Editing a nanobody against a phage VRR-NUC domain protein

The target was a VRR-NUC domain containing protein from an uncultured Caudovirales phage.

Target sequence: MTPEGLVKKTIKAMLSHHKVYYTMPLGAGFGVAGVPDFLCCVDGVFLAVEAKAGKGKTTALQDRQLAAIQAAGGHALVIREKNINELEEKLIWIKQNSTALRR

Starting nanobody, numbered sequentially along the chain: QVQLAETGGGLVQPGGARTLSCAASESKSSDQINGWYRQAPGKPRELVAEIGLGDFIIYGDSLKGRFTISRDNAANTVNLQMNNLAPEDTALYYCNAEFSDESDDNVYWGQGTQVTVSS

Backbone model:
């Protein structure tokens, strides 16, 4: 498994454990460039997650997509080995606040 | 090539406890996903416990909080503490490890240790 593959596997385990609906869009050349690895619905709240490993960086296209999601009222995280637990903390926070976040 | 060896199995009375240990011959990376699984005769394999990146832990649904997984990366070991054992816990217990590297499939399995709970 690549280093980013282990990050993605742990992300999948966290999302599944918390019963989060998610999809992993394919970069097939007809879609929007820089779409995050995971698009999630957490109790009706939109969360995007970009997986990185080691010294990997988000691209300018990925950064623009993450910013656009946040500007639209969604949530976005970049998750790697060092901050993997930030995802679970975010899921718990969203679930505790989901009524207010949905409006 | 990583080899995994399980120890700690054997015969135990109902209500008893056991600690299973999984020792790796080497570690390819400190970043790893480790698990304990069990299989009783005639039943499908089931997850007992998994410990992933950031020590995120998942337990199998049937364990009722009786089992605890822990990991010591410096010792290359993964332990399963089992408490209040019952006959339904009788199974072959085996560990796995998945490491990050350049290879596509890097999942390693032990051969298993038998735990038998009998009155």
């Amino acid at each position: 498994m690549t280093p980013e593959g282990l990050v993605k596997k742990t992300i999948k385990a966290m999302l599944s454990h918390h019963k989060v609906y998610y999809t992993m869009p394919l970069g097939a050349g007809f879609g929007v460039a820089g779409v995050p690895d995971f698009l999630c619905c957490v109790d009706g709240v939109f969360l995007a997650v970009e997986a990185k490993a080691g010294k990997g960086k988000t691209t300018a296209l990925q950064d623009r997509q993450l910013a656009a999601i946040q500007a639209a009222g969604g949530h976005a995280l970049v998750i790697r080995e060092k901050n993997i637990n930030e995802l679970e903390e975010k899921l718990i926070w969203i679930k505790q606040n989901s009524t207010a976040l949905r409006r | 090539q990583v080899q995994l060896a399980e120890t700690g199995g054997g015969l135990v009375q109902p209500g008893g406890a056991r600690t299973l240990s999984c020792a790796a011959s080497e570690s390819k990376s400190s970043d790893q996903i480790n698990g304990w699984y069990r299989q009783a005769p005639g039943k499908p394999r089931e997850l007992v416990a998994e410990i992933g990146l950031g020590d995120f832990i998942i337990y199998g649904d049937s364990l009722k909080g009786r089992f605890t997984i822990s990991r010591d990366n410096a010792a290359n070991t993964v332990n399963l503490q089992m408490n209040n054992l019952a006959p339904e816990d009788t199974a072959l217990y085996y560990c796995n490890a998945e490491f990050s590297d350049e290879s596509d499939d890097n999942v390693y399995w032990g051969q298993g240790t038998q735990v038998t709970v009998s009155s």

All structures here were computer models, and the effects on binding were predicted from them rather than measured.

1. The first mutant combined p.Asp31Tyr in CDR1 with p.Gly54Asn in CDR2. The binder's Asp31 had sat near the target's like-charged Glu81, while the backbone of Gly54 hydrogen-bonded to the target's Asn85. The modelled interaction became far weaker, and the starting nanobody remained the parent sequence. No reliable binding arrangement emerged. A bulky ring at 31 or the loss of glycine's backbone freedom at 54 could have been responsible, but the pair could not be separated.

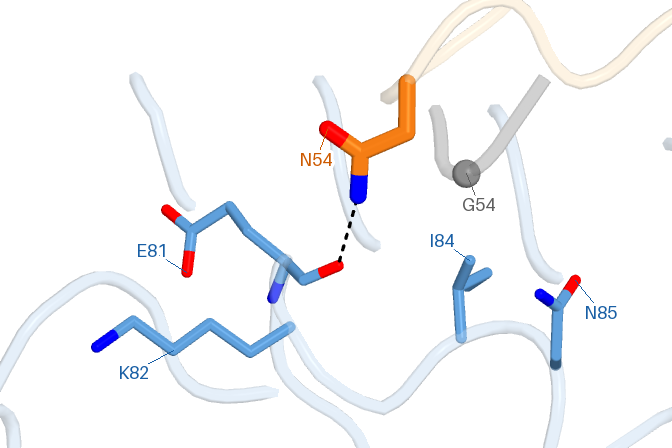
The binder's p.Gly54Asn edit beside target Glu81, Lys82, Ile84 and Asn85, with the old side chain gray, the new one orange and target residues blue. Throughout, dashed lines are the polar contacts of just the one model drawn; the text goes by what most predictions agree on, which may be fewer bonds.

2. The edit p.Phe56Val replaced a CDR2 ring that lay against the target's Ala13, Met14, His17 and Glu88, all on helices. This greatly weakened the modelled interaction. The nanobody could no longer be placed with confidence. Valine is also hydrophobic, so greasiness alone was apparently insufficient, and the reach and flat face of the ring probably mattered.

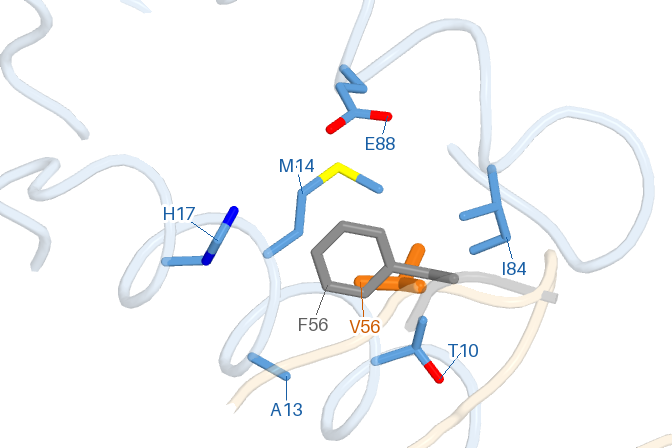
The p.Phe56Val edit with target Thr10, Ala13, Met14, His17, Ile84 and Glu88.

3. With p.Asp31Glu, the acidic CDR1 residue near the target's Glu81 grew by a methylene group. The modelled interaction was essentially unchanged, and the parent sequence was retained. Glu31 now rested against Glu81, and the binder's Ile58 reached the target's His17. The like charges remained, which may have offset anything gained from closer packing.

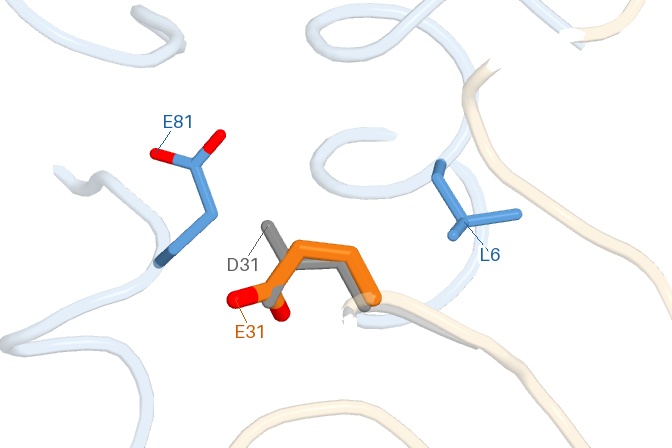
The p.Asp31Glu edit with target Leu6 and Glu81.

4. Next, p.Leu53Tyr changed a CDR2 leucine nestled among the target's Leu6, Val7, Thr10 and Ile84. The result was a much weaker modelled interaction, with no trustworthy placement of the binder. That largely nonpolar patch between helices probably had too little room for a long, rigid ring ending in a hydroxyl.

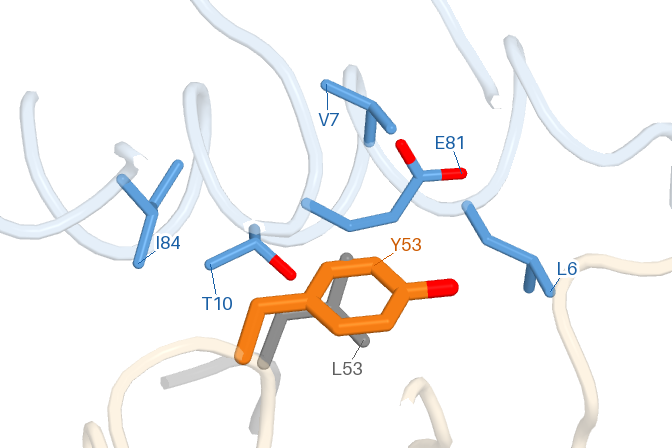
The p.Leu53Tyr edit with target Leu6, Val7, Thr10, Glu81 and Ile84.

5. The edit p.Phe56Tyr added a hydroxyl to the ring that covered the target's Ala13, Met14, His17 and Glu88. The modelled interaction got weaker. Tyr56 kept Met14 and Glu88, even hydrogen-bonding to the latter, but let go of Ala13 and His17. The binder's Ile58 picked up His17, while Gly54 lost its backbone bond to the target's Asn85. Accommodating the hydroxyl may have displaced the ring, at a cost the new bond did not repay.

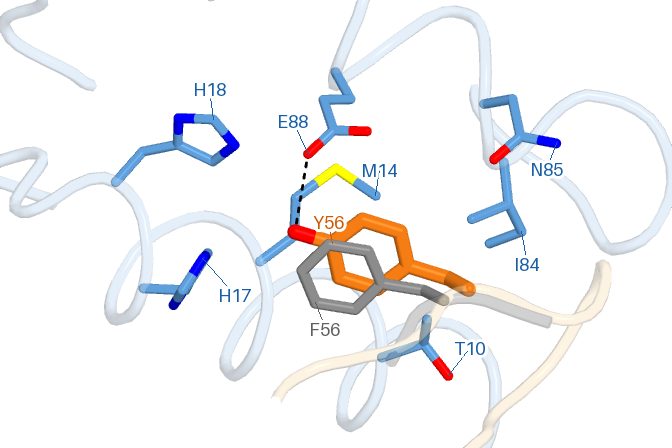
The p.Phe56Tyr edit with target Thr10, Met14, His17, Ile84, Asn85 and Glu88.

6. In p.Phe56Gln, a flexible amide replaced the same ring over the target's Ala13, Met14, His17 and Glu88. A large drop in the strength of the modelled interaction followed, and the predicted complex was too uncertain to read contacts from. Glutamine has comparable length, but presumably could not supply the broad nonpolar surface that suited this site.

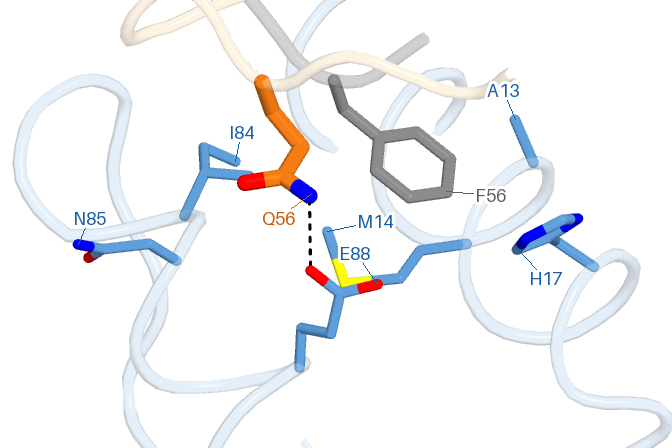
The p.Phe56Gln edit with target Ala13, Met14, His17, Ile84, Asn85 and Glu88.

7. The edit p.Ile58Val trimmed a methyl group from a CDR2 residue leaning on the target's Ala13. It left the modelled interaction about as strong as before and was not carried forward. Val58 only grazed Ala13, while the backbone of the binder's Leu53 gained a hydrogen bond to the target's Thr10. Either the packing at 58 contributed little or the new bond compensated for it.

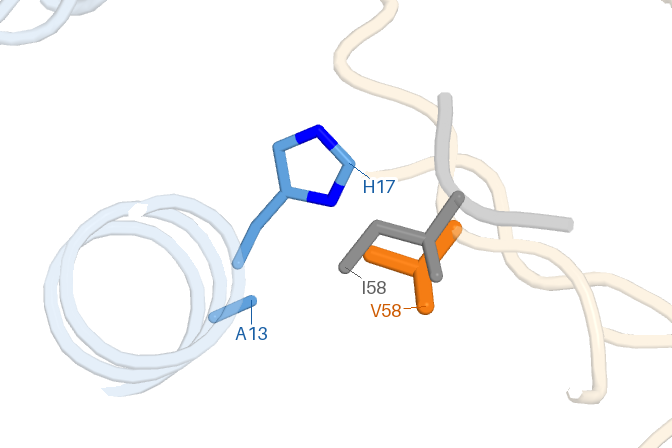
The p.Ile58Val edit with target Ala13 and His17.

8. With p.Phe56Ser, a small polar side chain took the place of the ring contacting the target's Ala13, Met14, His17 and Glu88. The modelled interaction weakened. Ser56 merely brushed the target's Thr10, Met14, Ile84 and Asn85, and the bond from binder Gly54 to Asn85 disappeared. Added packing of binder Ile58 on target His17, and binder Glu98 on target Lys9, apparently did not replace the ring. The contacts did not explain why serine cost less than valine or glutamine.

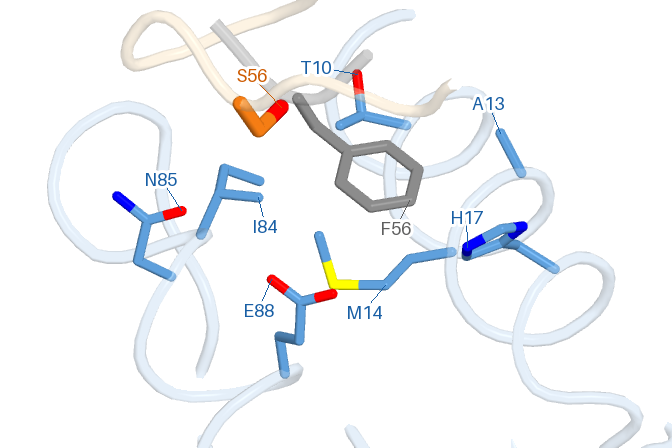
The p.Phe56Ser edit with target Thr10, Ala13, Met14, His17, Ile84, Asn85 and Glu88.

9. This mutant paired p.Ile33Leu in CDR1 with p.Asp101Thr in CDR3. Ile33 had packed against the target's Leu6 and Lys9, and Asp101 had shared a backbone-to-backbone hydrogen bond with the target's Met1. Together the edits made the modelled interaction weaker. Leu33 retained only Lys9, and Thr101 lost the bond, lying loosely by the target's Met1, Thr2 and Pro3. The binder's Glu98 also left Leu6, although Ile58 gained the target's His17. Poorer coverage of Leu6 or a disturbed CDR3 backbone could each account for the result.

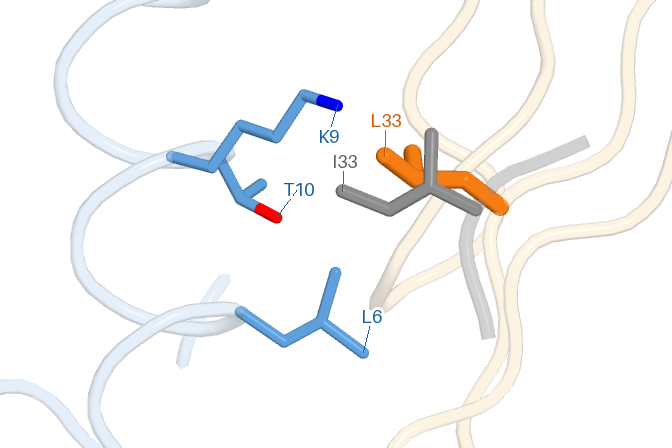
The p.Ile33Leu edit with target Leu6, Lys9 and Thr10.

10. The edit p.Phe56Lys put a positive charge where the ring had met the target's Ala13, Met14, His17 and Glu88. The modelled interaction came out far weaker, and no dependable complex was predicted. Although lysine could in principle pair with Glu88, this site seemed to favor nonpolar ring packing over charge complementarity.

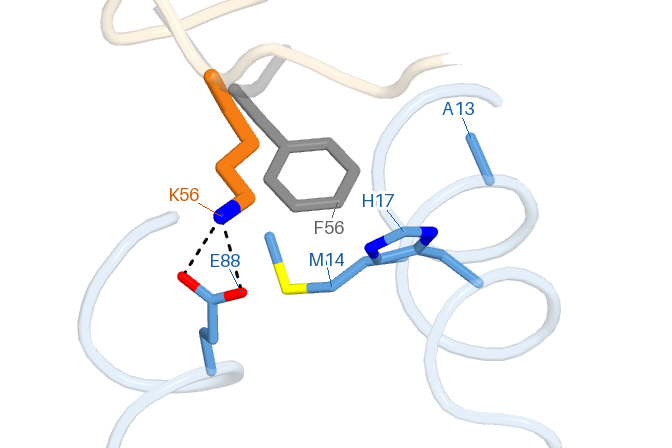
The p.Phe56Lys edit with target Ala13, Met14, His17 and Glu88.

11. In CDR3, p.Ser100Gly removed a side chain that rested on the target's Pro3 and Leu6. The modelled interaction got stronger, and this mutant became the parent sequence. Gly100 only skimmed the target's Met1, Thr2, Pro3 and Leu6, and the binder's Glu98 lost Leu6. However, the binder's Asn106 now packed against Met1 and hydrogen-bonded to its backbone. Glycine's small size and flexibility probably let the loop settle better around the start of the target chain.

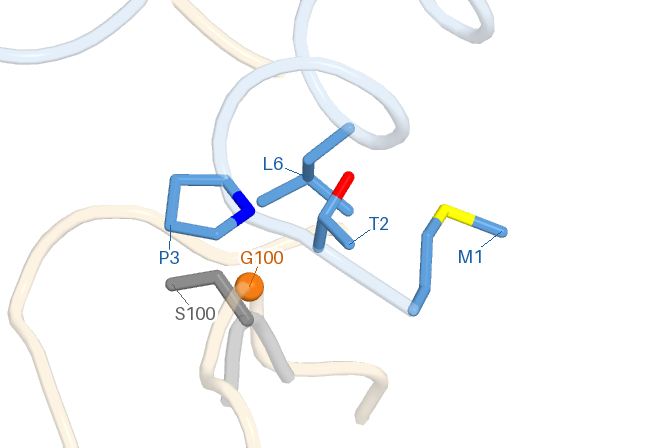
The p.Ser100Gly edit with target Met1, Thr2, Pro3 and Leu6.

12. On that background, p.Leu53Val shortened the CDR2 residue sitting among the target's Leu6, Val7, Thr10 and Ile84. This strengthened the modelled interaction, so Val53 joined Gly100 in the parent sequence. Valine touched the target's Leu6, Val7, Thr10 and Glu81, and its backbone hydrogen-bonded to Thr10. The binder's Phe56 traded the target's Ala13 and His17 for Thr10, and Asp31 eased off Glu81. In the binder's CDR3, Glu98 regained Leu6 and Glu102 formed a backbone bond with the target's Met1. A compact side chain likely seated CDR2 more snugly, consistent with tyrosine's poor showing here.

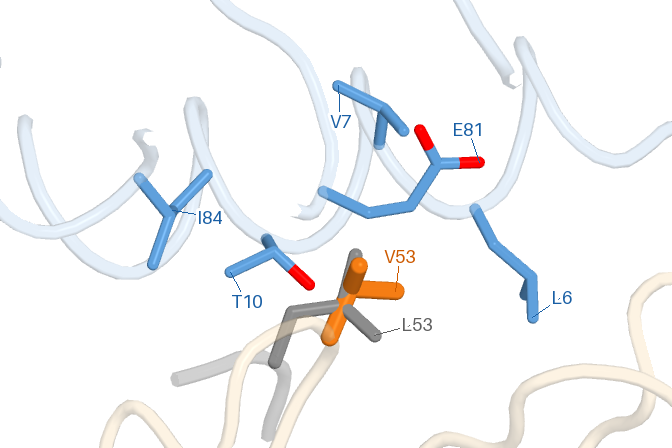
The p.Leu53Val edit with target Leu6, Val7, Thr10, Glu81 and Ile84.

13. The edit p.Gly100Tyr introduced a ring where glycine had lightly touched the target's Met1, Thr2, Pro3 and Leu6. The modelled interaction weakened sharply. Tyr100 packed only on Thr2, the binder's Glu98 and Glu102 lost their respective packing and backbone bond with Met1, and Val53 came off the target's Thr10. Bulk probably pushed the loop away, in keeping with the order of glycine, then serine, then tyrosine at this position.

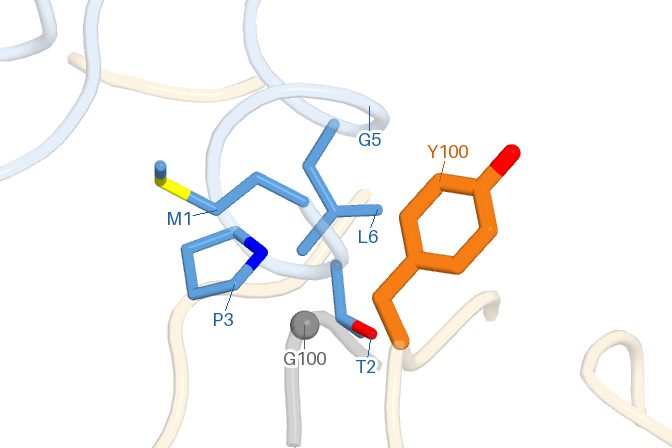
The p.Gly100Tyr edit with target Met1, Thr2, Pro3, Gly5 and Leu6.

14. Here p.Gly52Leu in CDR2 came with p.Asp101Ser in CDR3. Gly52 had made slight contact with the target's Thr10, and Asp101 had bonded backbone to backbone with the target's Met1. The pair gave a far weaker modelled interaction. Leu52 pressed against the target's Lys9 and Thr10, but binder Val53 lost target Val7 and binder Phe56 lost target Glu88. Neither Ser101 nor Glu102 held a backbone bond to Met1. Leucine may have propped CDR2 off the helix, or serine may have unsettled CDR3, or both.

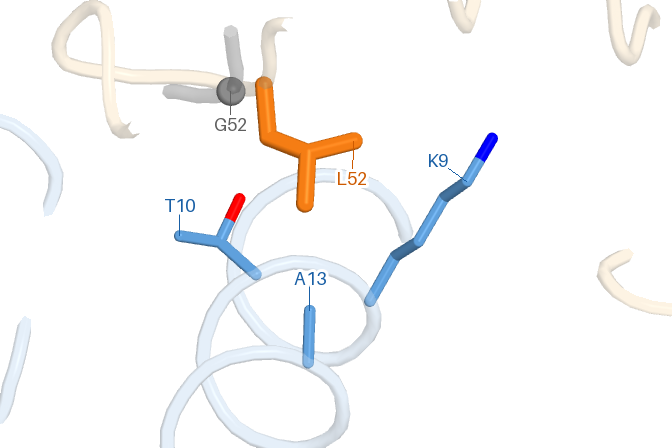
The p.Gly52Leu edit with target Lys9, Thr10 and Ala13.

15. The edit p.Asn34Tyr changed a CDR1 residue with no consistent target contact. The modelled interaction became weaker. Tyr34 made no lasting contact either, yet the binder's Glu98 stopped packing on the target's Met1 and Glu102 lost its backbone bond there. The effect was presumably indirect, perhaps through crowding of the neighboring CDR3.

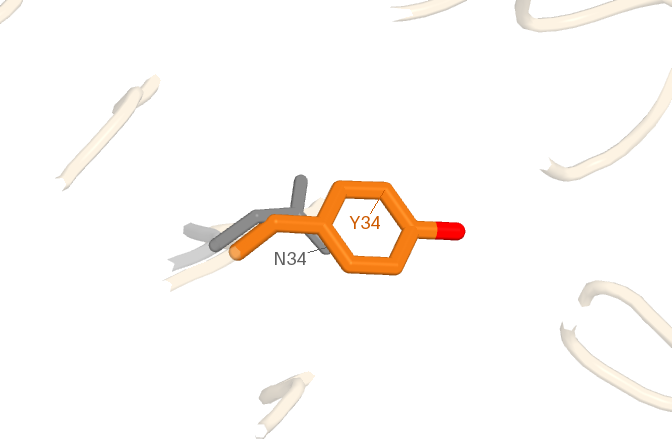
The p.Asn34Tyr edit, with no target residue near enough to draw.

16. With p.Phe99Leu, CDR3 gave up a ring that had only marginal contact with the target's Met1 and Leu6. The modelled interaction was much weaker, and the nanobody shifted on the target. Leu99 had no stable target contact. In the binder's CDR1, Ile33 left the target's Leu6 and Lys9, Asp31 moved from near Glu81 onto Leu6, and Gln32 packed on Met1 and made a backbone hydrogen bond with Lys9. Phe99 may therefore have supported the shape of the binding loops despite touching the target so little.

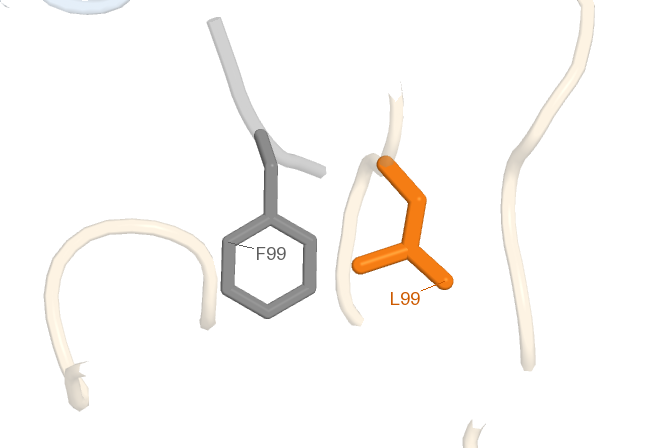
The p.Phe99Leu edit, with the old binder overlaid on the new pose and no target residue near enough to draw.

17. This mutant joined p.Gly52Ala in CDR2 to p.Glu102Asp in CDR3. Gly52 had grazed the target's Thr10, while Glu102 had packed on the target's Thr2 and Pro3 and bonded backbone to backbone with Met1. The modelled interaction grew stronger, and both edits entered the parent sequence. Ala52 packed against Thr10, and Asp102 kept the Met1 bond while giving up its predecessor's packing. The binder's Phe56 recovered the target's Ala13 and His17, though Val53 lost Val7. A methyl may have filled a small gap at 52, or the shorter acid may have suited the loop, but neither edit was tested alone.

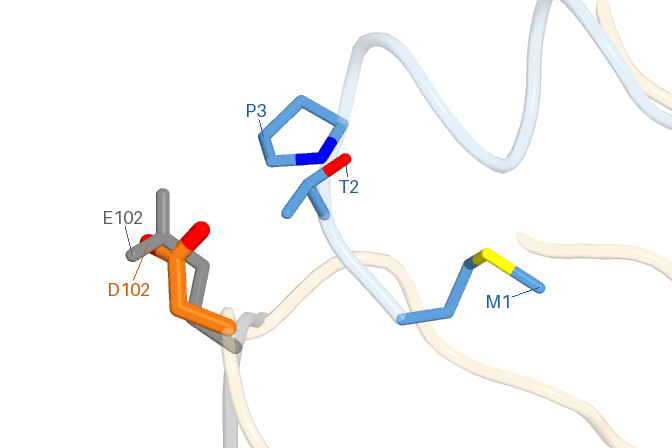
The p.Glu102Asp edit with target Met1, Thr2 and Pro3.

Mutant 17 was the best design overall, carrying p.Gly52Ala, p.Leu53Val, p.Ser100Gly and p.Glu102Asp. Its modelled interaction was far stronger than that of the starting nanobody, and its interface was predicted with confidence.

Final sequence: QVQLAETGGGLVQPGGARTLSCAASESKSSDQINGWYRQAPGKPRELVAEIAVGDFIIYGDSLKGRFTISRDNAANTVNLQMNNLAPEDTALYYCNAEFGDDSDDNVYWGQGTQVTVSS

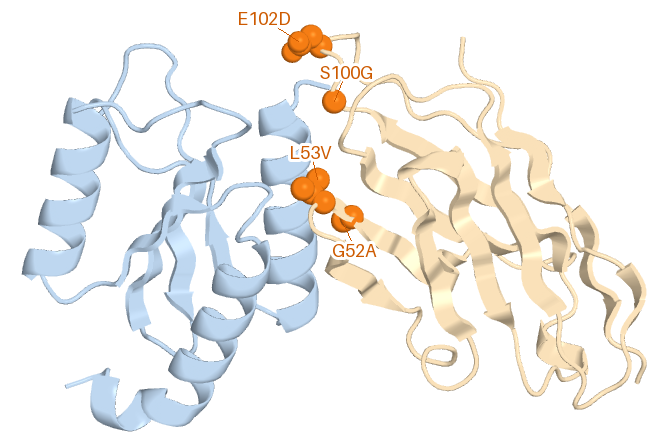
The whole final complex, with the target pale blue, the binder pale orange and the side chains that differ from the start as orange spheres.

Against the target's helices, the predictions favored a close, mostly nonpolar fit from CDR2. Binder position 56 did best as phenylalanine, spanning the target's Thr10, Ala13, Met14, His17 and Glu88. Position 53 favored compact valine against the target's Leu6, Thr10, Glu81 and Ile84. Alanine at 52 fitted beside Thr10, although its separate contribution was unknown, and 58 accepted isoleucine or valine. In the best design, the binder's Ile33 also covered the target's Leu6 and Lys9, while Glu98 formed a salt bridge with Lys9.

At the start of the target chain, the predictions favored a CDR3 with glycine at 100, phenylalanine retained at 99, and the backbone of residues 101 to 104 hydrogen-bonding to the target's Met1. They argued against tyrosine at binder positions 34, 53 and 100, and against every replacement tried for Phe56. Leu33, Tyr31, Leu52, Asn54 and substitutes for Asp101 in the binder also warranted caution, though these appeared only in paired edits.